Binder replacements against Mini-ribonuclease 3

Target, Mini-ribonuclease 3 from Eubacteriales: MELVQMKPLALAFVGDCVYELYIRNYLITERFRDVNELHRKSVFFVKAKAQSYILHELEAELQEEERNIVRRGRNAHPHTVPKNADVADYRLATAYETLIGYLYLAGDRERLAYILERSVAIGSLRNE

Starting minibinder: SRYFDFEENSEATKFALAFHAKQKKLAEESQKNGGSFDEYLDKFYPDFPQFLKDFKEEFGEDEFRKLFFIN

In silico complex, binder last:
């Protein structure tokens, strides 16, 4: 499959699922009392503002090919944006999901795991 | 949808969104049952190639490339 010829939003479509699963599995090791608390905590990491912050902090660690994928994702306009949402946050969040989808489909599980581990470390330190 | 143009609201878009919703639900169920990230990736990884085959069979090559690939 020629991944560089896939639309960034198609890659983000995949990355959204992969990232949410990773976050939910990360949180299963945390102390929480019920499924609703787990869901609320997962939203903390997967909401657009969090993904935007994470990507911004990750950019220095990205390889050239990954930076190109992120740039394409940033330039892809989401078809819908919530009312009163920060469009810049949604573009960066889309770019982050594009990167995750790309790494997943490329089959580089070690690189994917590294980026996801870094994402959680960065997201945990975000003051929000 | 954030990923697809709902204004066209085509059957192809609905088909892709149904797959996306199914994968999100599997992620939730994996967590409830103690499923692992690797187990989910193994299920999702085979399901995505099959989804692409099913999409192309149902809607044709032109619609497939229009929705997923840069022209």
């Amino acid at each position: 499959m020629e991944l560089v010829q896939m639309k960034p939003l198609a890659l983000a479509f995949v990355g959204d699922c992969v990232y949410e699963l990773y976050i939910r599995n990360y949180l299963i090791t945390e102390r929480f009392r019920d499924v609703n608390e787990l869901h609320r905590k997962s939203v903390f990491f997967v909401k657009a503002k969090a993904q935007s912050y994470i990507l911004h902090e990750l950019e220095a660690e990205l390889q050239e090919e990954e930076r190109n994928i992120v740039r394409r994702g940033r330039n892809a306009h989401p078809h819908t944006v919530p009312k009163n949402a920060d469009v810049a946050d949604y573009r960066l969040a889309t770019a982050y999901e594009t990167l995750i989808g790309y790494l997943y489909l490329a089959g580089d599980r070690e690189r994917l795991a590294y980026i996801l581990e870094r994402s959680v470390a960065i997201g945990s330190l975000r003051n929000e | 949808s954030r990923y697809f143009d709902f204004e066209e609201n085509s059957e192809a878009t609905k088909f892709a969104l149904a797959f996306h919703a199914k994968q999100k639900k599997l992620a939730e169920e994996s967590q409830k049952n103690g499923g692992s990230f690797d187990e989910y990736l193994d299920k999702f990884y085979p399901d995505f190639p099959q989804f692409l085959k099913d999409f192309k069979e149902e809607f044709g090559e032109d619609e497939f490339r229009k929705l997923f690939f840069i022209n």

All structures and binding outcomes here are computed predictions, not measurements.

1. The first mutant changes binder tyrosine 3 to asparagine and leucine 67 to glutamine. Tyr3, in the N-terminal loop, contacts target Ala12, Phe13, Asp16 and Glu97; Leu67 grazes target Lys7. Set against the start, it is predicted to be a roughly equivalent binder and is not kept. Asn3 loses the ring's contacts, but binder Arg2 reaches target Ala48 and Gln51, perhaps compensating.

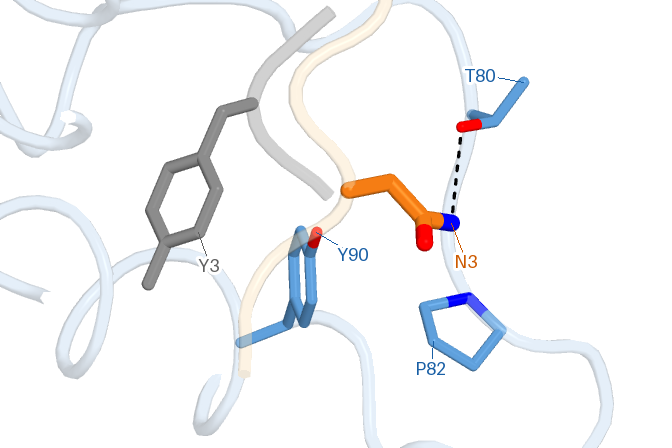
Tyrosine 3 to asparagine, overlaid, with the old side chain gray, the new orange, and target Thr80, Pro82 and Tyr90 blue. Only one of the repeated predictions is pictured each time, with dashes for its possible hydrogen bonds; the description keeps to bonds found in a majority of the models.

2. Aspartate 5 to histidine and tyrosine 45 to methionine alter residues resting on target His79 and Tyr104, respectively. The modelled interaction about matches that of the running best, which stands. His5 adds a hydrogen bond to His79, and Met45 keeps the packing and backbone bond, suggesting that position 45 needs no ring.

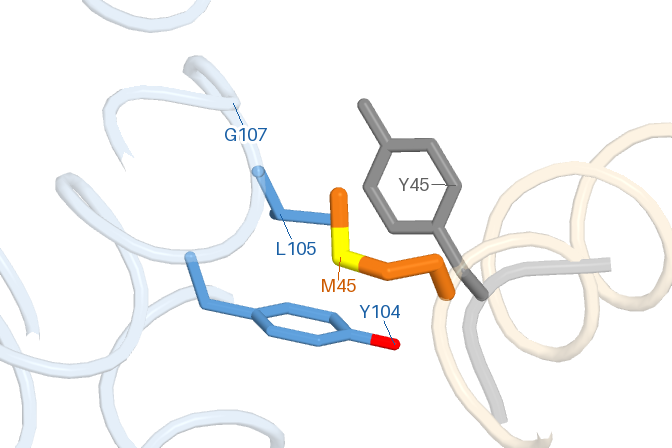
Tyrosine 45 to methionine beside target Tyr104 and Leu105.

3. This mutant combines lysine 24 to threonine, aspartate 38 to asparagine, tyrosine 45 to phenylalanine and phenylalanine 68 to asparagine. Lys24 pairs with target Asp16 and Glu20; the others meet target Arg109 (faintly), Tyr104, and Lys7 with Ala10, respectively. The predicted effect on binding is strongly unfavorable. No reliable pose emerges, so lost salt bridges are only one possible cause.

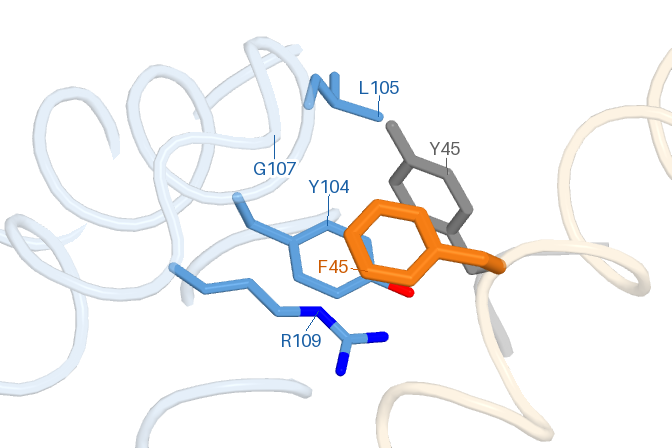
Tyrosine 45 to phenylalanine near target Tyr104 and Arg109.

4. Arginine 2 to lysine joins three helix 2 replacements: aspartate 38 to glutamate, phenylalanine 44 to methionine and tyrosine 45 to glutamine. Arg2 bonds to target His79, Thr80, Thr94 and Glu97, Asp38 grazes target Arg109, and both rings lean on target Tyr104. The set seems favorable to predicted binding and becomes the running best. Lys2 keeps those bonds and adds packing against target Tyr90 and Thr94, while Met44 reaches target Cys17, Val18 and Leu21. The longer Glu38 forms a salt bridge with Arg109, to which Gln45 hydrogen-bonds. Any of these could contribute.

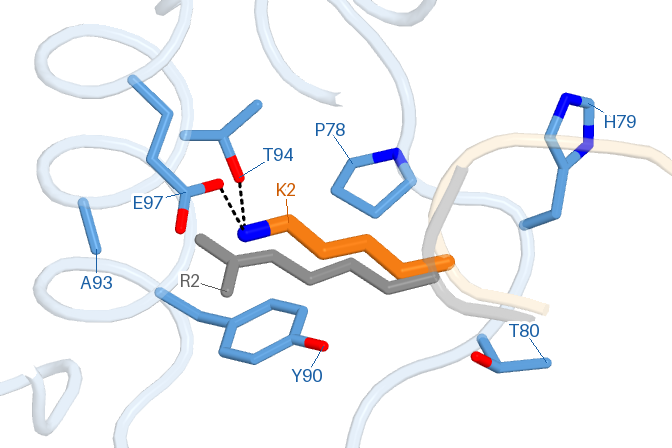
Arginine 2 to lysine among target His79, Tyr90, Thr94 and Glu97.

5. Next come phenylalanine 4 to asparagine, histidine 20 to asparagine, phenylalanine 37 to leucine and aspartate 42 to serine. Phe4 and His20 share target Phe13, Phe37 covers the patch around target Leu21, and Asp42 pairs with target Arg109. Together they push predicted binding sharply downward. The pose is uncertain; losing ring packing and a charge pair may be responsible.

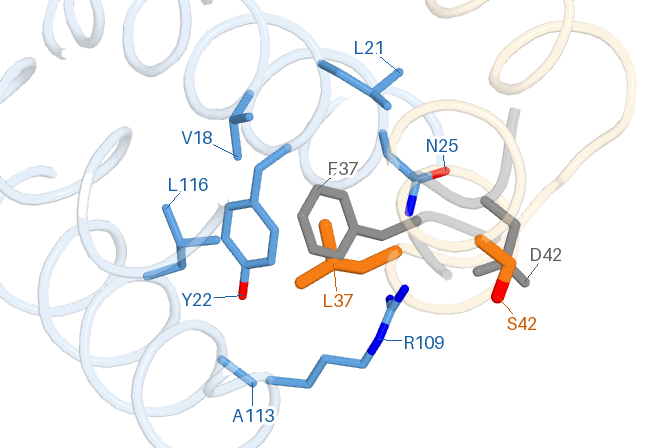
Phenylalanine 37 to leucine and aspartate 42 to serine near target Leu21, Tyr22 and Arg109.

6. The replacements are histidine 20 to arginine, glutamate 28 to glutamine, glycine 34 to glutamate and phenylalanine 51 to isoleucine. His20, on helix 1, contacts target Phe13, Asp16 and Cys17; Glu28 meets target Arg24; the others skim target Ile28 and Phe13. Modelled engagement of the target wanes. Arg20 pairs with Asp16 but leaves Phe13, and binder Lys24 loses its own bridge to Asp16, suggesting competition for one carboxylate.

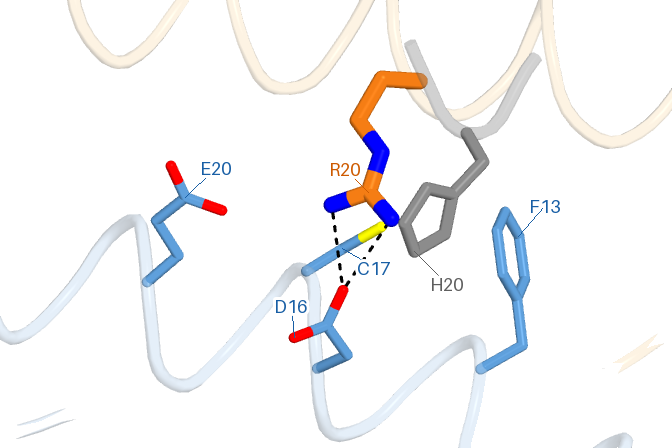
Histidine 20 to arginine beside target Phe13, Asp16 and Cys17.

7. This mutant carries tyrosine 3 to glutamate, alanine 16 to valine, glutamine 31 to lysine and leucine 41 to methionine. Tyr3 contacts target Ala12, Phe13 and Glu97, Ala16 grazes Phe13, Gln31 bonds to target Arg24, and Leu41 lies against target Tyr104 and Arg109. It is predicted to be a far weaker binder than the running best. Its placement is unresolved, though like charges near Glu97 and Arg24 could repel.

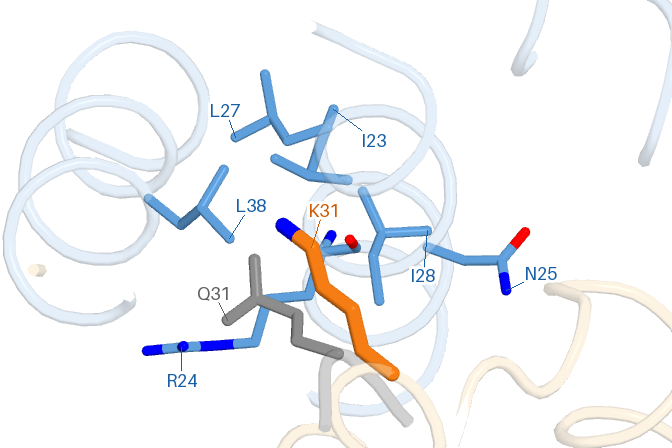
Glutamine 31 to lysine, laid onto the earlier pose, near target Arg24 and Ile28.

8. Glutamine 45 to isoleucine accompanies phenylalanine 68 to leucine. Gln45 bonds to target Tyr104 and Arg109; Phe68, on helix 3, pairs backbones with target Lys7 and covers target Ala10. The computed interaction is much weaker than that of the running best. There is no dependable pose, but the tolerance seen at position 45 casts suspicion on losing Phe68.

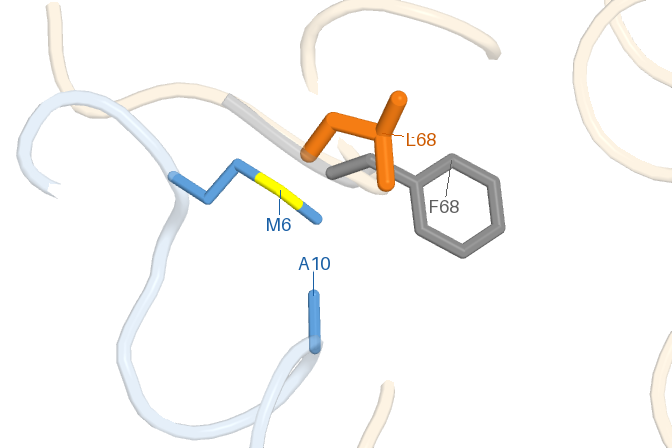
Phenylalanine 68 to leucine beside target Met6 and Ala10.

9. Serine 36 to aspartate changes a loop residue grazing target Asn25, and phenylalanine 68 to glutamate removes the ring over target Ala10. The expected effect on binding is very unfavorable. Contacts cannot be assigned, but a carboxylate probably suits that nonpolar spot poorly.

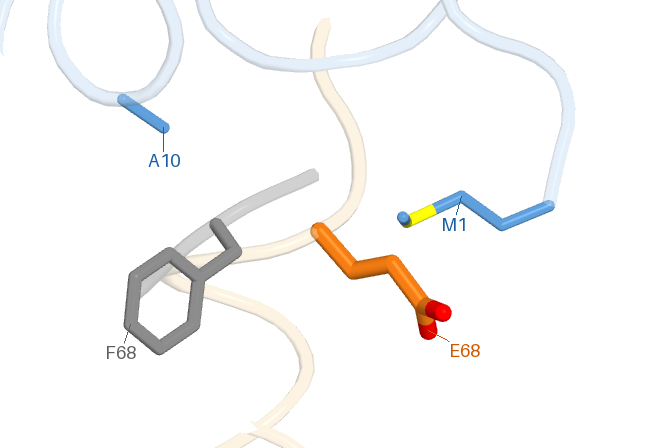
Phenylalanine 68 to glutamate near target Met1 and Ala10.

10. Glutamine 31 to asparagine and glutamine 45 to threonine shorten hydrogen-bonding partners of target Arg24 and Arg109, respectively. The pair seems inconsequential for predicted binding and is not carried forward. Both new residues keep those partners, so smaller polar groups apparently suffice.

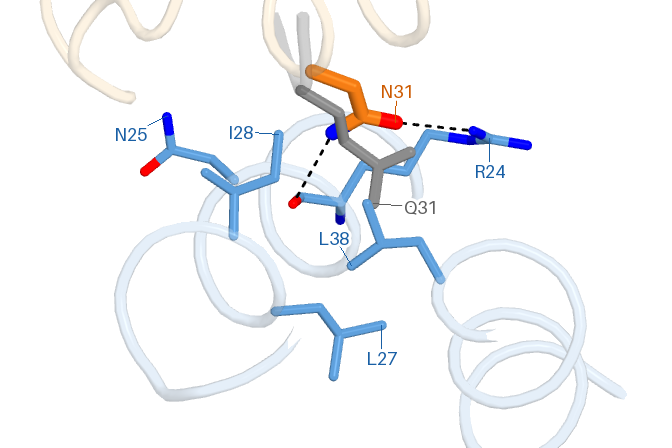
Glutamine 31 to asparagine beside target Arg24, Asn25 and Ile28.

11. This mutant has phenylalanine 4 to methionine, glycine 35 to proline, phenylalanine 37 to asparagine and arginine 65 to glutamate. Phe4 touches target Phe13, Gly35 bonds to target Asn25, Phe37 covers target Leu21, Tyr22, Asn25 and Leu116, and Arg65 skims target Glu2. Predicted binding basically goes nowhere, and the running best stands. Met4 holds Phe13, while Asn37 shifts to target Ile28 and Pro35 loses contact. The contacts do not explain why these losses cost so little.

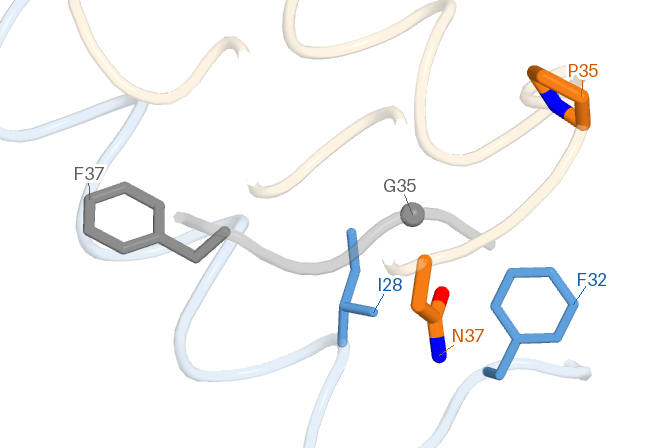
Phenylalanine 37 to asparagine and glycine 35 to proline, overlaid, near target Ile28 and Phe32.

12. The replacements are lysine 32 to arginine, phenylalanine 48 to valine, leucine 67 to valine and phenylalanine 68 to leucine. Lys32 and Leu67 brush target Ile28 and Lys7; Phe48 sits on target Val14 and Leu105, and Phe68 on target Ala10. Computed engagement falls steeply. No trustworthy pose results; smaller side chains may underfill both nonpolar sites.

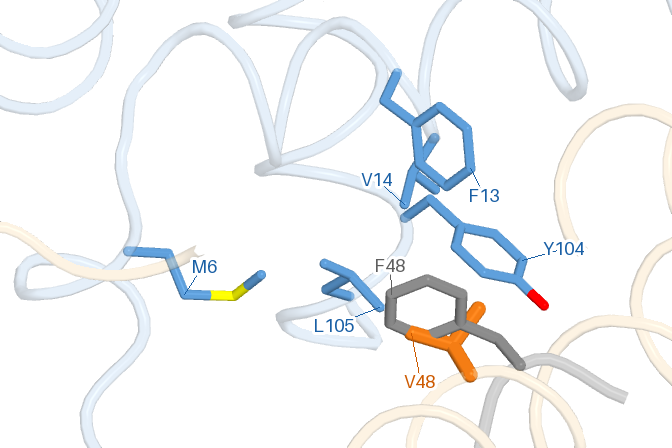
Phenylalanine 48 to valine among target Phe13, Val14 and Leu105.

13. Glutamate 38 to isoleucine alters a salt-bridge partner of target Arg109, and phenylalanine 69 to aspartate a C-terminal residue lying on target Gln5 and Met6. Against the running best, this mutant is a far weaker binder in prediction. Its geometry is uncertain, but neither replacement offers the chemistry of the old contact.

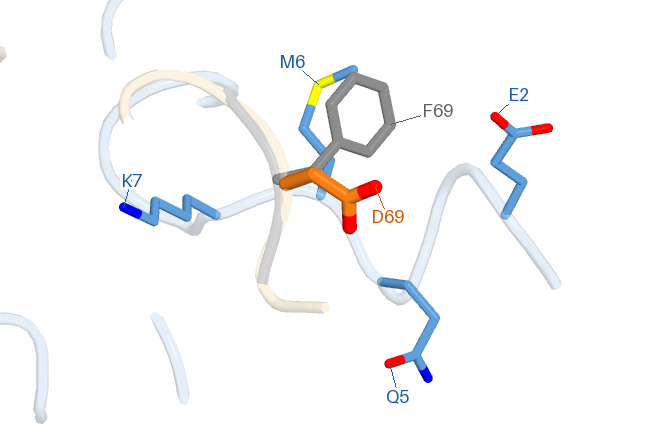
Phenylalanine 69 to aspartate beside target Gln5 and Met6.

14. Lysine 2 to arginine comes with lysine 24 to arginine, glutamate 28 to aspartate and methionine 44 to tyrosine. Lys2 pairs with target Glu97 and Lys24 with target Asp16 and Glu20; Glu28 touches target Arg24, and Met44 target Cys17, Val18 and Leu21. The modelled interaction is weaker than that of the running best. Arg2 keeps its bonds, but binder Arg24 loses Asp16 and sits near target Arg24, and Tyr44 loses the methionine's packing. These costs may outweigh a new salt bridge from Asp28 to target Arg24.

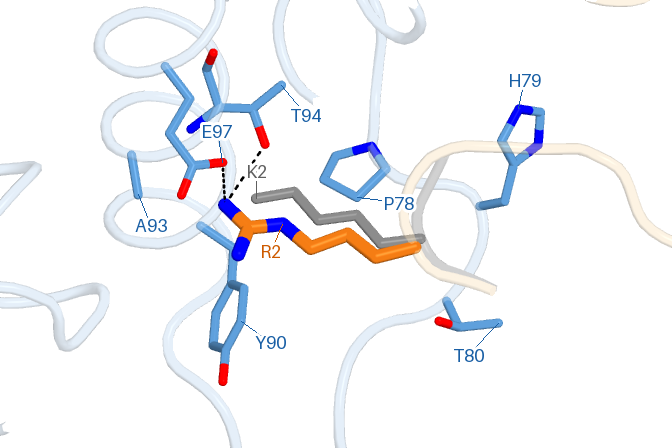
Lysine 2 to arginine among target His79, Thr94 and Glu97.

15. This mutant combines lysine 2 to asparagine, serine 30 to glutamate, phenylalanine 37 to alanine and methionine 44 to leucine. Lys2 links target His79, Thr80, Thr94 and Glu97; the others border target Leu21, Ser30 only loosely. The predicted effect on binding is unfavorable. Ala37 and Leu44 find altered packing, while Asn2 loses the whole bond network, a plausible cause.

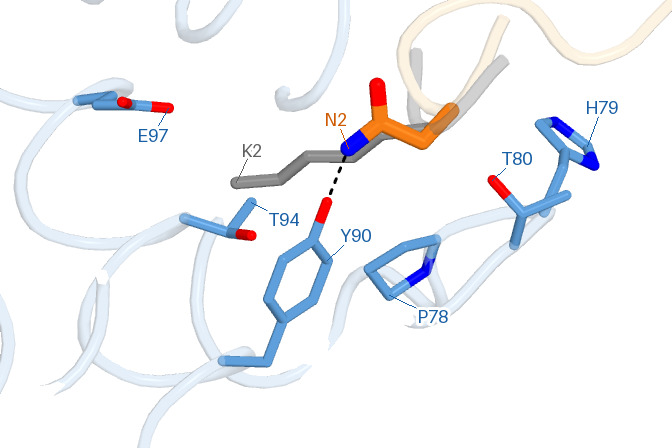
Lysine 2 to asparagine near target His79, Thr80 and Glu97.

16. Glutamate 57 to lysine changes a helix 2 residue without lasting target contact, and isoleucine 70 to valine trims one lying along target Gln5, Met6 and Lys7. The pair appears favorable to computed binding and enters the running best. Val70 keeps the backbone bond to Gln5 but leaves Met6, and Lys57 finds no steady partner, so the contacts leave the gain unexplained.

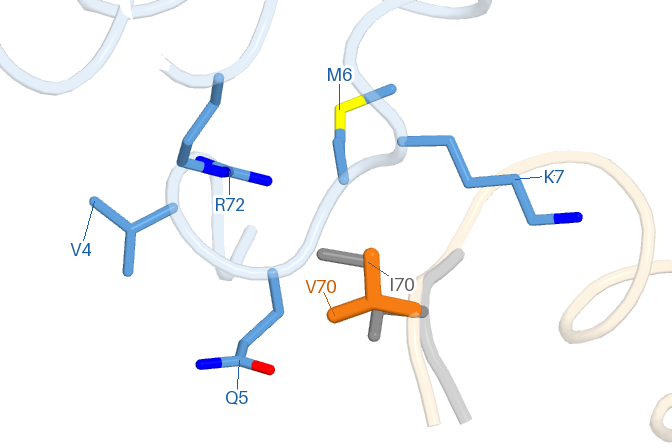
Isoleucine 70 to valine beside target Gln5, Met6 and Lys7.

17. The replacements are phenylalanine 19 to valine, lysine 24 to asparagine, glutamate 28 to glutamine and glycine 35 to tyrosine. The old residues meet target Phe13, Asp16 with Glu20, Arg24 (faintly) and Asn25, respectively. The set pushes predicted binding far downward. No pose is convincing; losing the Lys24 salt bridges is again a candidate reason.

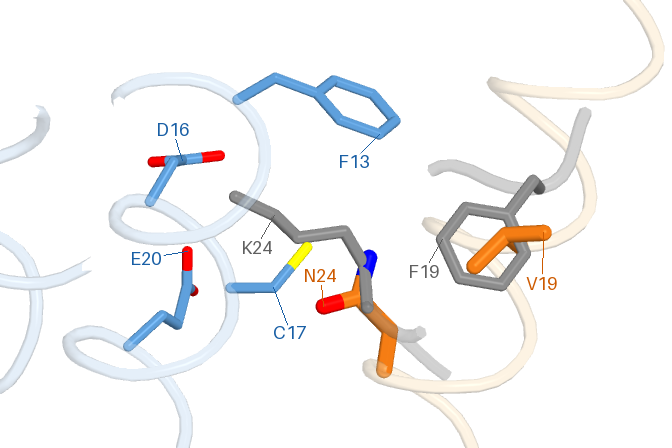
Lysine 24 to asparagine and phenylalanine 19 to valine near target Phe13, Asp16 and Glu20.

18. This mutant carries glutamate 28 to lysine, serine 30 to alanine, tyrosine 40 to glutamate and lysine 66 to glutamate. Glu28 grazes target Arg24, Ser30 brushes target Leu21, Tyr40 rests on Leu21, and Lys66 makes a backbone bond to target Lys7. Predicted engagement intensifies greatly, making this the running best. Lys28 lies against target Glu20 and Arg24, despite the latter's like charge, and Glu40 and Glu66 retain the old contacts. Binder Leu41 gains target Leu21, and binder Phe48 target Phe13. Better charge matching near Glu20 and Lys7 may help, but no replacement is tested alone.

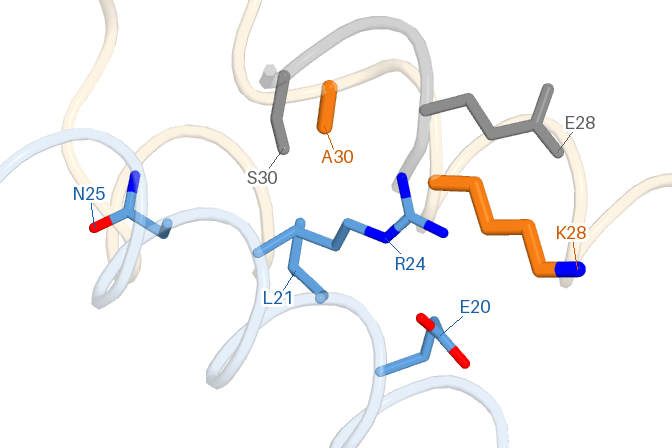
Glutamate 28 to lysine and serine 30 to alanine near target Glu20, Leu21 and Arg24.

The overall best combines mutants 4, 16 and 18 and is predicted to bind far better than the start: SKYFDFEENSEATKFALAFHAKQKKLAKEAQKNGGSFEEELDKMQPDFPQFLKDFKKEFGEDEFRELFFVN

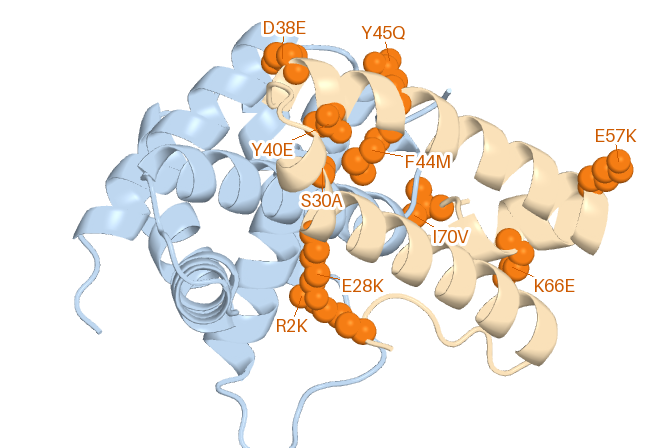
The final complex, target pale blue and binder pale orange, with side chains that differ from the start as orange spheres.

The predictions favor lysine at binder position 2, facing target Glu97, and at 24, facing target Asp16 and Glu20. Acids at 38 and 42 complement target Arg109, helped by a polar residue at 45. Binder Tyr3, Phe4, Phe19, His20 and Phe48 surround target Phe13, while nonpolar Phe37 and Leu41 cover target Leu21. Binder residues 68 to 70 supply backbone bonds and packing along target Gln5 to Lys7. Lys28, Ala30, Glu40 and Glu66 are favored in the binder as a set.

Binder positions 3, 4, 31, 37 and 45 tolerate some variation. The predictions argue against replacing Phe68, Lys24 or His20, shrinking Phe19 or Phe48, putting asparagine at 2 or making 69 acidic, although each warning rests on mutants with more than one replacement.